# Nanobody mutations at the interface with an antitoxin VbhA domain

The target is an antitoxin VbhA domain-containing protein from Actinomycetes.

Target sequence: MTDPMTTRFDIEQRWPELFDGLTETQRWSVAQSLAAAWHEGWEPNRADVANLTEYAGGRIDHAEYIRRSDASSKGTRGSAR

Starting nanobody: QVQLQESGGGLVQPGGSLRLSCAASGFTFSNYFMSWVRQAPGEGREWVSDIFPDPSITFYADSVKGRFTIARDNVKNTLYLLMDSLKSDDTAVYYCARSSGLGLGTEPGISHWGQGTQVTVSS

Structure prediction before any mutation:
């Protein structure tokens, strides 16, 4: 919850199940990072959020995080409408 | 304008220690995932460490685990890399990088880079 980010970016509400198992501090850090990306033009989508929550939670290592990030970047705009 | 300025590099003997600093300006530092990346002569860039907006959430390349510590001071807008037990293989230019925490194109999650600081480990 930071004032520099818009209140319309409530990513934890969009895919709440992806944040299951994260500590409060992990959830906050993921949300802050995603809000920063959104401010810079990132289109929210489930795959990217899952990737970052799993990395922040220590379920995947950096190599896997990068591999999934590369696979996601070939995707089009999100279809989570 | 986003600016990242590394400092603290130098010549050190094997087993020695250095502390690198990266002064950040032009953005809200405390909101950003930050990274250290290094490049040895004639080689590609090698990821070293990540730190999330919460400084307790950190990750390290296997090659530096137990020897390097990433830290940040969100009040002074400064990123640090504390390097202990330095080896010749650690010789490289070290870059501070601002990241969104996401992989985007050819710059997966890294939007800005510093100029780099040279670390040379030599007997």
């Amino acid at each position: 919850m930071t004032d520099p980010m818009t209140t319309r970016f409530d990513i934890e509400q969009r895919w709440p199940e992806l944040f299951d198992g994260l500590t409060e501090t992990q959830r906050w850090s993921v949300a802050q990072s995603l809000a920063a990306a959104w401010h810079e033009g990132w289109e929210p989508n489930r795959a990217d959020v899952a990737n970052l929550t799993e990395y922040a939670g220590g379920r995947i290592d950096h190599a896997e995080y990068i591999r999934r990030s590369d696979a996601s970047s070939k995707g089009t705009r999100g279809s989570a409408r | 304008q986003v600016q990242l300025q590394e400092s603290g590099g130098g010549l050190v003997q094997p087993g020695g220690s250095l502390r690198l600093s990266c002064a950040a300006s032009g953005f809200t530092f405390s909101n950003y995932f930050m990274s250290w990346v290094r490049q040895a002569p004639g080689e590609g860039r090698e990821w070293v460490s990540d730190i999330f907006p919460d400084p307790s959430i950190t990750f390290y390349a296997d090659s530096v685990k137990g020897r390097f510590t990433i830290a940040r001071d969100n009040v002074k807008n400064t990123l640090y890399l504390l390097m202990d037990s330095l080896k010749s293989d650690d010789t490289a230019v070290y870059y501070c990088a601002r990241s969104s925490g996401l992989g985007l194109g050819t710059e997966p999650g890294i939007s800005h880079w510093g100029q780099g600081t040279q670390v040379t480990v030599s007997s």

All structures and outcomes described here are computed predictions, and none comes from a measurement.

## CDR2 and the surface around target Tyr55

Trial 1 introduces p.Pro53His and p.Gly101Phe into the starting binder (numbered sequentially along the chain), which serves as the reference until a variant betters it. Binder Pro53 rests against target Trp28 and Gln32, and the Gly101 backbone hydrogen-bonds to target Tyr65. The pair underperforms in silico. His53 meets target Trp28 and Ser33, Phe101 trades the hydrogen bond for contact with target Ser33 and Ala37, and binder Asp54 loses its hold on target Trp28 and Ser29. Added bulk at either site may displace the loops.

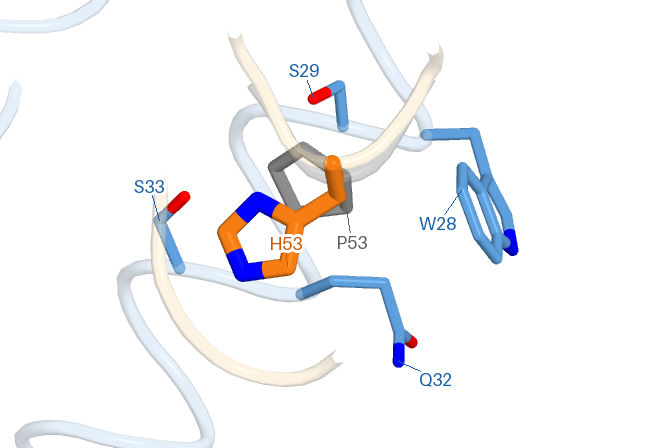
The p.Pro53His site, with the old side chain in gray, the new one in orange, and target Trp28, Ser29, Gln32 and Ser33 in blue. The close-ups each come from a single predicted structure, whose polar contacts are dashed; only those that persist from model to model count as bonds in the text.

Trial 2, p.Phe52Val, changes a CDR2 ring that lies against target Ser29, Leu52, Tyr55 and Ala56. The variant underperforms the reference by a wide margin. Val52 makes no consistent target contact, and the binder shifts position. Valine is probably too short to reach this largely hydrophobic patch.

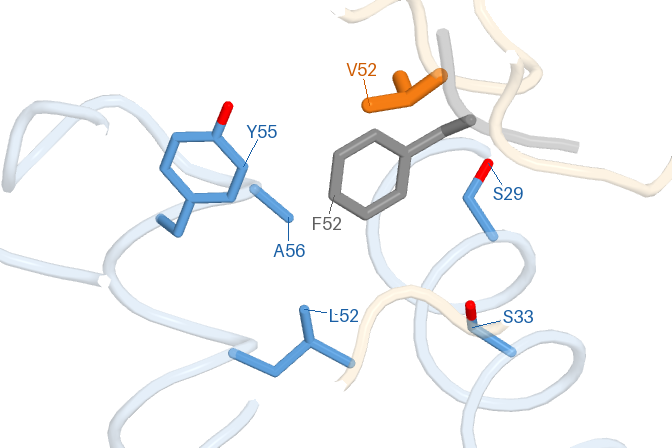
Mutation p.Phe52Val beside target Ser29, Leu52, Tyr55 and Ala56.

Trial 3 combines p.Phe52Tyr, at the same patch, with p.Arg98Ser, at a CDR3 residue that forms a salt bridge with target Glu40. It underperforms severely in silico, and the binder cannot be placed reliably. Burying a hydroxyl, removing the charge pair, or both could be responsible.

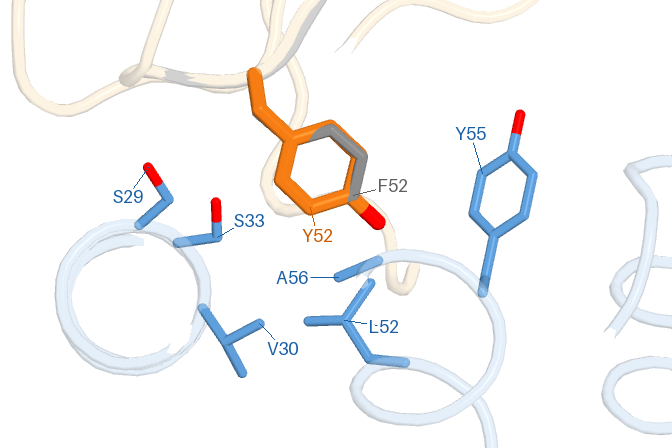
Mutation p.Phe52Tyr with target Ser29, Val30, Leu52, Tyr55 and Ala56.

Trial 4 makes p.Asn31Tyr in CDR1 and p.Asp50Ile in CDR2, where the original residues hydrogen-bond to target Gln32 and Tyr55, respectively. This design greatly underperforms the reference. Tyr31 touches target Gln32 without bonding, Ile50 only grazes target Tyr55, and binder Phe59 leaves target Ala56. Nonpolar contact seems a poor substitute for these hydrogen bonds, although the mutations cannot be judged separately.

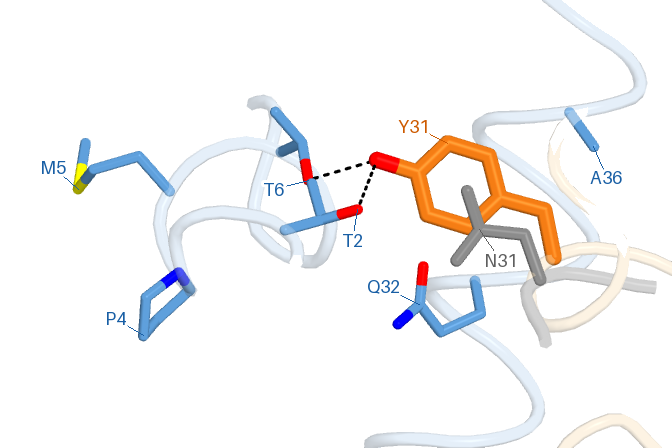
Mutation p.Asn31Tyr near target Met5, Gln32 and Ala36.

## CDR3 and the flanks of the CDR2 patch

Trial 5, p.Pro108Tyr, alters a CDR3 residue in marginal contact with target Ile66 and Asp70. The result is about level with the reference in silico. Tyr108 settles against target Ile66, but extra packing at this apparently peripheral site seems to count for little.

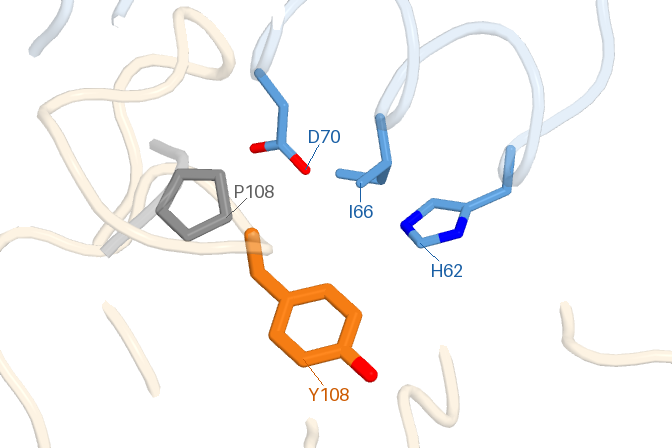
Mutation p.Pro108Tyr with target His62, Ile66 and Asp70.

Trial 6 replaces the same lightly engaged proline through p.Pro108Ala. Predicted performance is essentially unchanged. Ala108 just brushes target Ile66, and the tolerance of both small and large residues suggests that the proline's rigidity is dispensable.

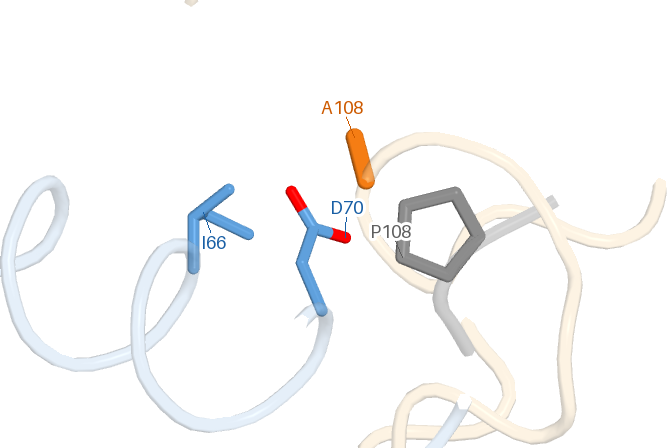
Mutation p.Pro108Ala beside target Ile66 and Asp70.

Trial 7, p.Phe59Tyr, adds a hydroxyl to a CDR2 ring that contacts target Tyr55 and Ala56. The variant underperforms in silico. Tyr59 hydrogen-bonds to the backbone of target Tyr55, Ala56 and Gly58, while binder Pro53 loses target Gln32. The new bonds may not repay the cost of stripping water from the hydroxyl and adjusting the loop.

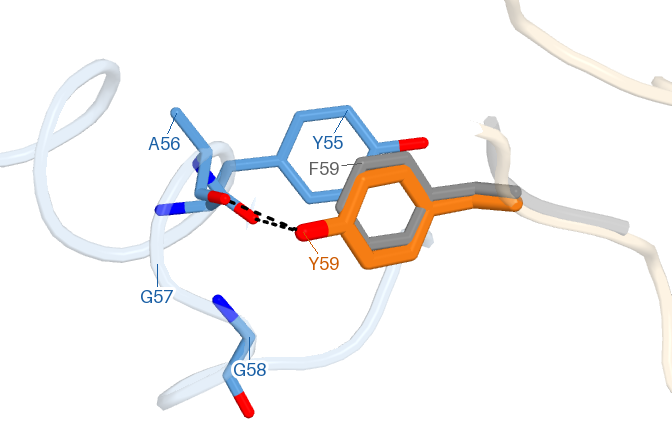
Mutation p.Phe59Tyr alongside target Tyr55, Ala56, Gly57 and Gly58.

In trial 8, p.Phe52Asp replaces the ring seated among target Ser29, Leu52, Tyr55 and Ala56. It underperforms heavily, with no dependable arrangement predicted for the complex. A short, charged side chain is probably ill suited to this nonpolar surface.

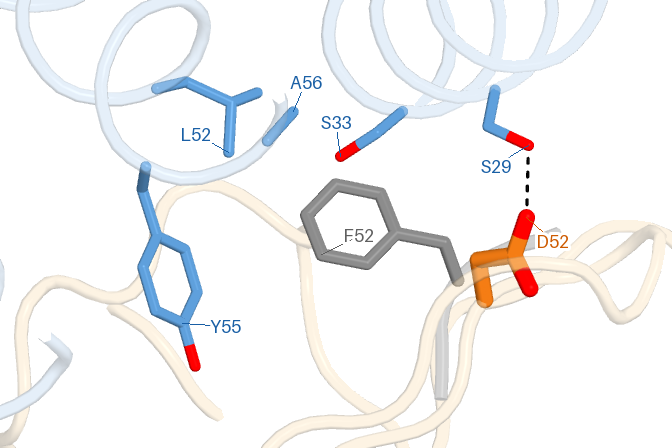
Mutation p.Phe52Asp with target Ser29, Leu52, Tyr55 and Ala56.

Trial 9 pairs p.Asp54Asn with p.Gly101Ala. Binder Asp54 touches target Trp28 and has a backbone hydrogen bond to target Ser29, while Gly101 bonds to target Tyr65. In silico, the pair underperforms. Asn54 keeps only the hydrogen bond, Ala101 exchanges its bond for contact with target Ser33 and Ala37, and binder Pro53 loses its packing. The parallel with trial 1 suggests that position 101 prefers glycine, but neither trial isolates it.

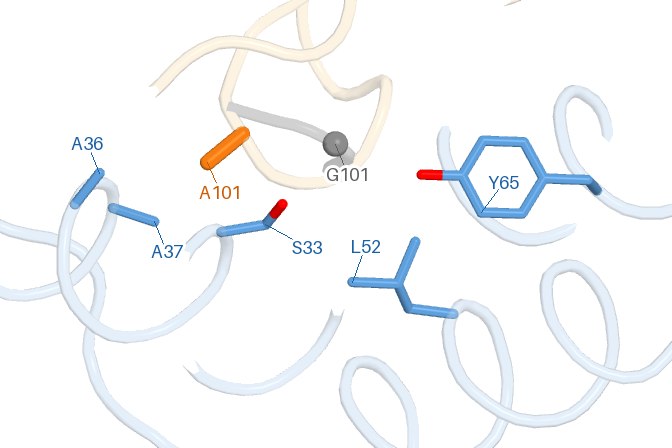
Mutation p.Gly101Ala near target Ser33, Ala37 and Tyr65.

Trial 10 makes p.Leu102Gly and p.Pro108Arg in CDR3. Binder Leu102 lies among target Leu34, Ala37, Trp42 and Asp48, and Pro108 skirts target Ile66 and Asp70. The variant outperforms in silico and becomes the reference, carrying both mutations forward. Gly102 makes only faint contacts, Arg108 scarcely reaches target Ile66, and binder Gly101 loses its bond to target Tyr65. These contacts do not explain the gain, although a positive charge near target Asp70 could contribute.

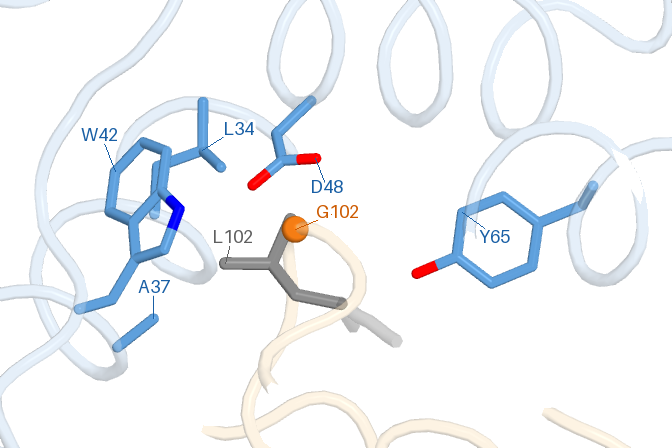
Mutation p.Leu102Gly among target Leu34, Ala37, Trp42, Asp48 and Tyr65.

## CDR1 and CDR2 along the target helices

Trial 11 combines p.Tyr32Phe and p.Ile57Tyr. Binder Tyr32 contacts target Ala36 and hydrogen-bonds to target Glu40, while Ile57 leans on target Thr25 and Gln26. The design roughly matches the reference in silico. Phe32 keeps its packing but loses the bond, and Tyr57 touches target Gln26 and bonds to the backbone of target Ala56. CDR3 contacts also rearrange, so gains and losses may cancel.

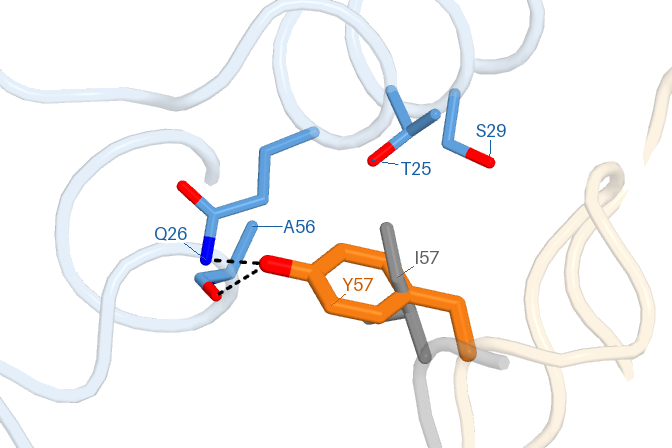
Mutation p.Ile57Tyr with target Thr25, Gln26, Ser29 and Ala56.

Trial 12 applies p.Phe52Asn to the ring that still contacts target Ser29, Leu52, Tyr55 and Ala56. The variant underperforms by a large margin, and its placement on the target is uncertain. Because asparagine is neutral, charge alone is unlikely to explain the aspartate result; loss of the ring is the likelier common cause.

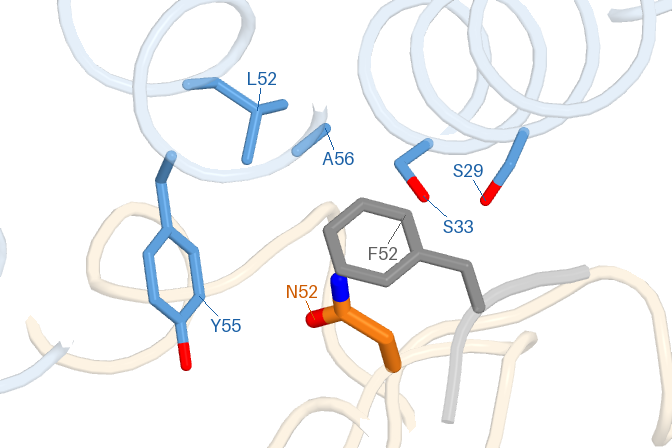
Mutation p.Phe52Asn facing target Ser29, Leu52, Tyr55 and Ala56.

Trial 13 repeats p.Phe59Tyr in the current reference, where Phe59 still rests on target Tyr55 and Ala56. It again underperforms in silico. The bonds to the target backbone reappear, and binder Pro53 once more loses target Gln32. Even an added bond from binder Trp47 to target His62 does not compensate, suggesting that the fit of CDR2 matters more than extra hydrogen bonds.

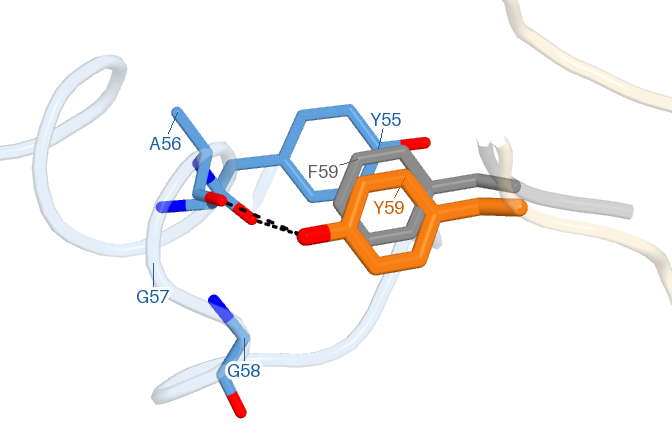
Mutation p.Phe59Tyr near target Tyr55, Ala56, Gly57 and Gly58.

Trial 14, p.Asp54Ala, changes a residue that touches target Thr25 and Trp28 and has a backbone hydrogen bond to target Ser29. This variant outperforms in silico and is the new reference. Ala54 retains the backbone bond and the contact with target Trp28, although binder Phe52 loses target Ser29. A methyl group plausibly sits beside tryptophan more easily than a carboxylate with no charge partner.

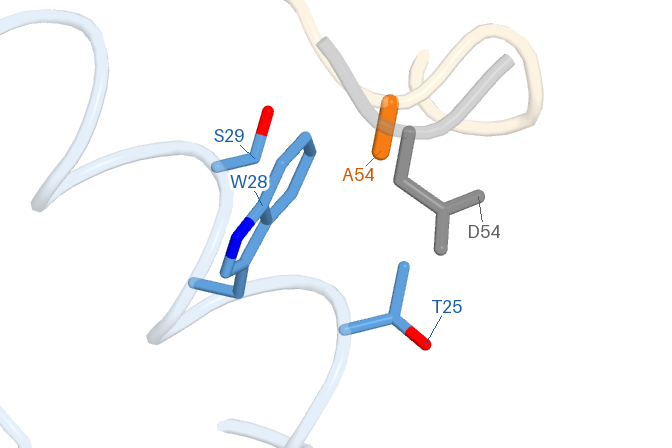
Mutation p.Asp54Ala beside target Thr25, Trp28 and Ser29.

Trial 15 makes p.Ala54Tyr, at the contact with target Trp28 and Ser29, and p.Thr106Gln, at a CDR3 residue that grazes target Ser73. Together they strongly underperform the reference. Tyr54 makes only glancing contacts, Gln106 has no stable partner, and binder Asn31 loses its bond to target Gln32. Position 54 may lack room for a ring, though an effect of Gln106 cannot be excluded.

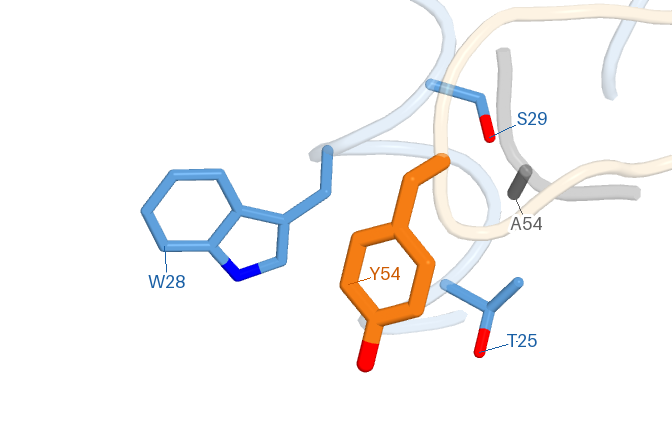
Mutation p.Ala54Tyr with target Thr25, Trp28 and Ser29.

Trial 16, p.Asp50Glu, lengthens the acidic side chain that hydrogen-bonds to target Tyr55. In silico, it underperforms substantially. Glu50 preserves the bond, but binder Phe33, Phe52 and Phe59 lose contact with target Tyr65, Leu52 and Ala56, respectively. Accommodating the extra methylene probably disturbs the surrounding packing.

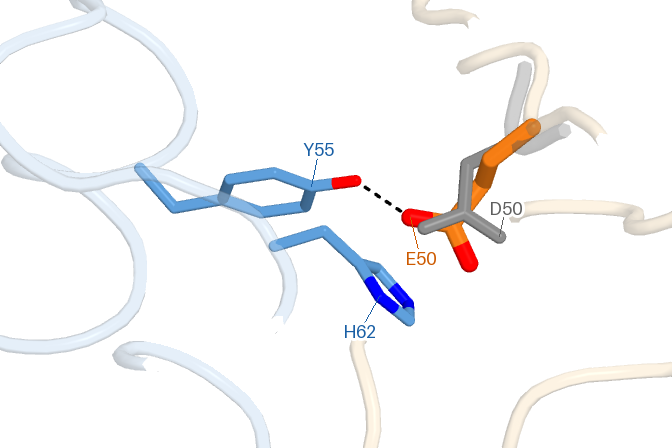
Mutation p.Asp50Glu near target Tyr55 and His62.

Trial 17, p.Phe33Ile, replaces a CDR1 ring that now lies against target Tyr65. The design outperforms in silico and takes over as the reference. Ile33 contacts target Ser33, binder Phe52 regains target Ser29, and framework Trp47 gains a hydrogen bond to target His62. The smaller hydrophobic side chain may let its neighbors seat more closely.

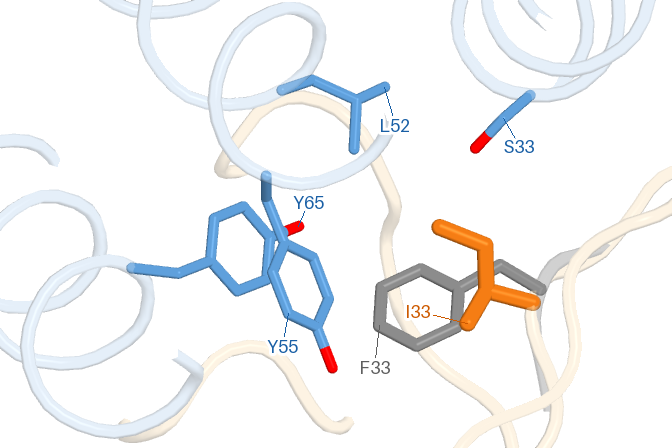
Mutation p.Phe33Ile among target Ser33, Leu52, Tyr55 and Tyr65.

Trial 18 makes p.Ile57Tyr alone, at the contact with target Thr25 and Gln26. It underperforms the reference by a wide margin. Tyr57 keeps those contacts and bonds to target Thr23, while binder Gly102 loses a backbone bond to target Trp42. The local contacts do not explain so large a drop. The contrast with trial 11 suggests that tyrosine's effect depends on the surrounding binder sequence.

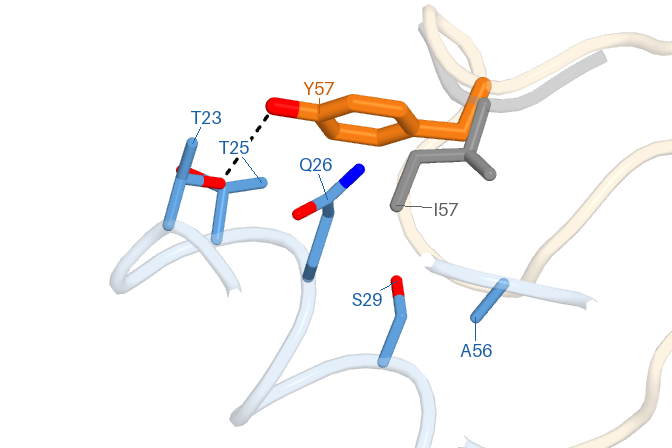
Mutation p.Ile57Tyr near target Thr23, Thr25 and Gln26.

## CDR3 beside target Trp42

Trial 19, p.Gly102Leu, restores the original residue where glycine has a backbone hydrogen bond to target Trp42. The variant is on a par with the reference in silico and is not retained. Leu102 contacts target Ala37, Trp42 and Asp48 and makes a backbone bond to target Ser69. Binder Gly101 regains its bond to target Tyr65, while Trp47 loses its bond to target His62. Glycine thus seems unnecessary at 102 in this background, which hints at a role for Arg108 in trial 10 without establishing one.

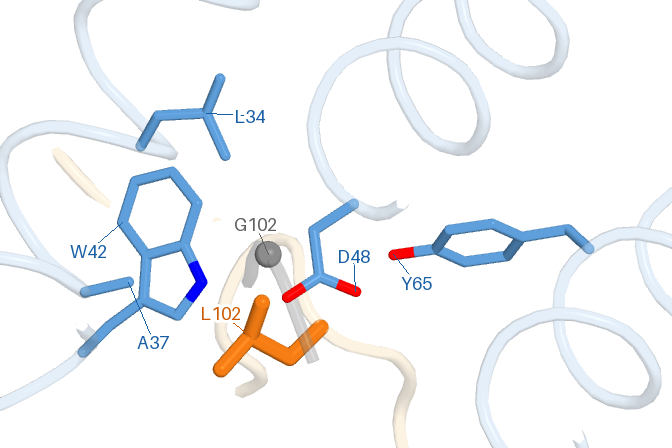
Mutation p.Gly102Leu with target Leu34, Ala37, Trp42, Asp48 and Tyr65.

## The interface as a whole

The best design is that of trial 17, carrying p.Phe33Ile, p.Asp54Ala, p.Leu102Gly and p.Pro108Arg. It far outperforms the starting nanobody in silico, and its interface is predicted with confidence.

Final nanobody: QVQLQESGGGLVQPGGSLRLSCAASGFTFSNYIMSWVRQAPGEGREWVSDIFPAPSITFYADSVKGRFTIARDNVKNTLYLLMDSLKSDDTAVYYCARSSGGGLGTERGISHWGQGTQVTVSS

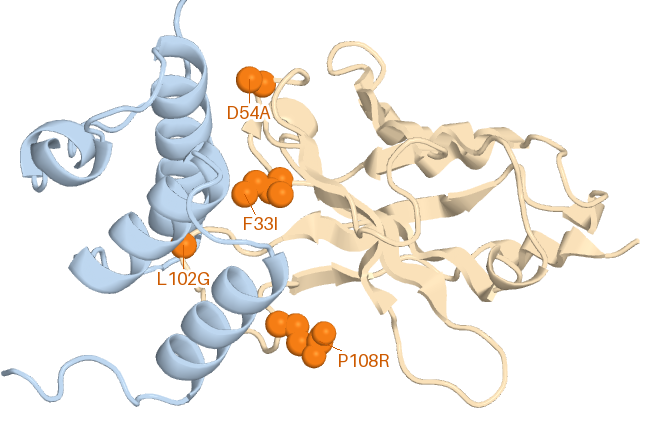
The final complex, with the target in pale blue, the binder in pale orange, and side chains that differ from the start as orange spheres.

The predictions favor a binder anchored by CDR2 around target Tyr55. Binder position 52 needs phenylalanine among the residues tried, position 50 favors the short reach of aspartate, and position 59 prefers a ring without a hydroxyl. Nearby, modest nonpolar side chains fare best: isoleucine at binder positions 33 and 57, and alanine at 54.

The favored design also keeps polar links from binder Asn31 to target Gln32 and from binder Tyr32 and Arg98 to target Glu40, along with binder Pro53 and Gly101, although none of these is tested alone. Other CDR3 sites are more permissive. Position 102 accepts glycine or leucine, and 108 tolerates varied side chains, with Arg108 making a backbone hydrogen bond to target Asp70 in the final model.

The predictions argue against small or polar residues at binder position 52, a longer acid at 50 and, less certainly, added bulk at 53, 54, 57 and 101. On this target, they favor preserving the close fit of CDR2 over adding hydrogen bonds at its edges.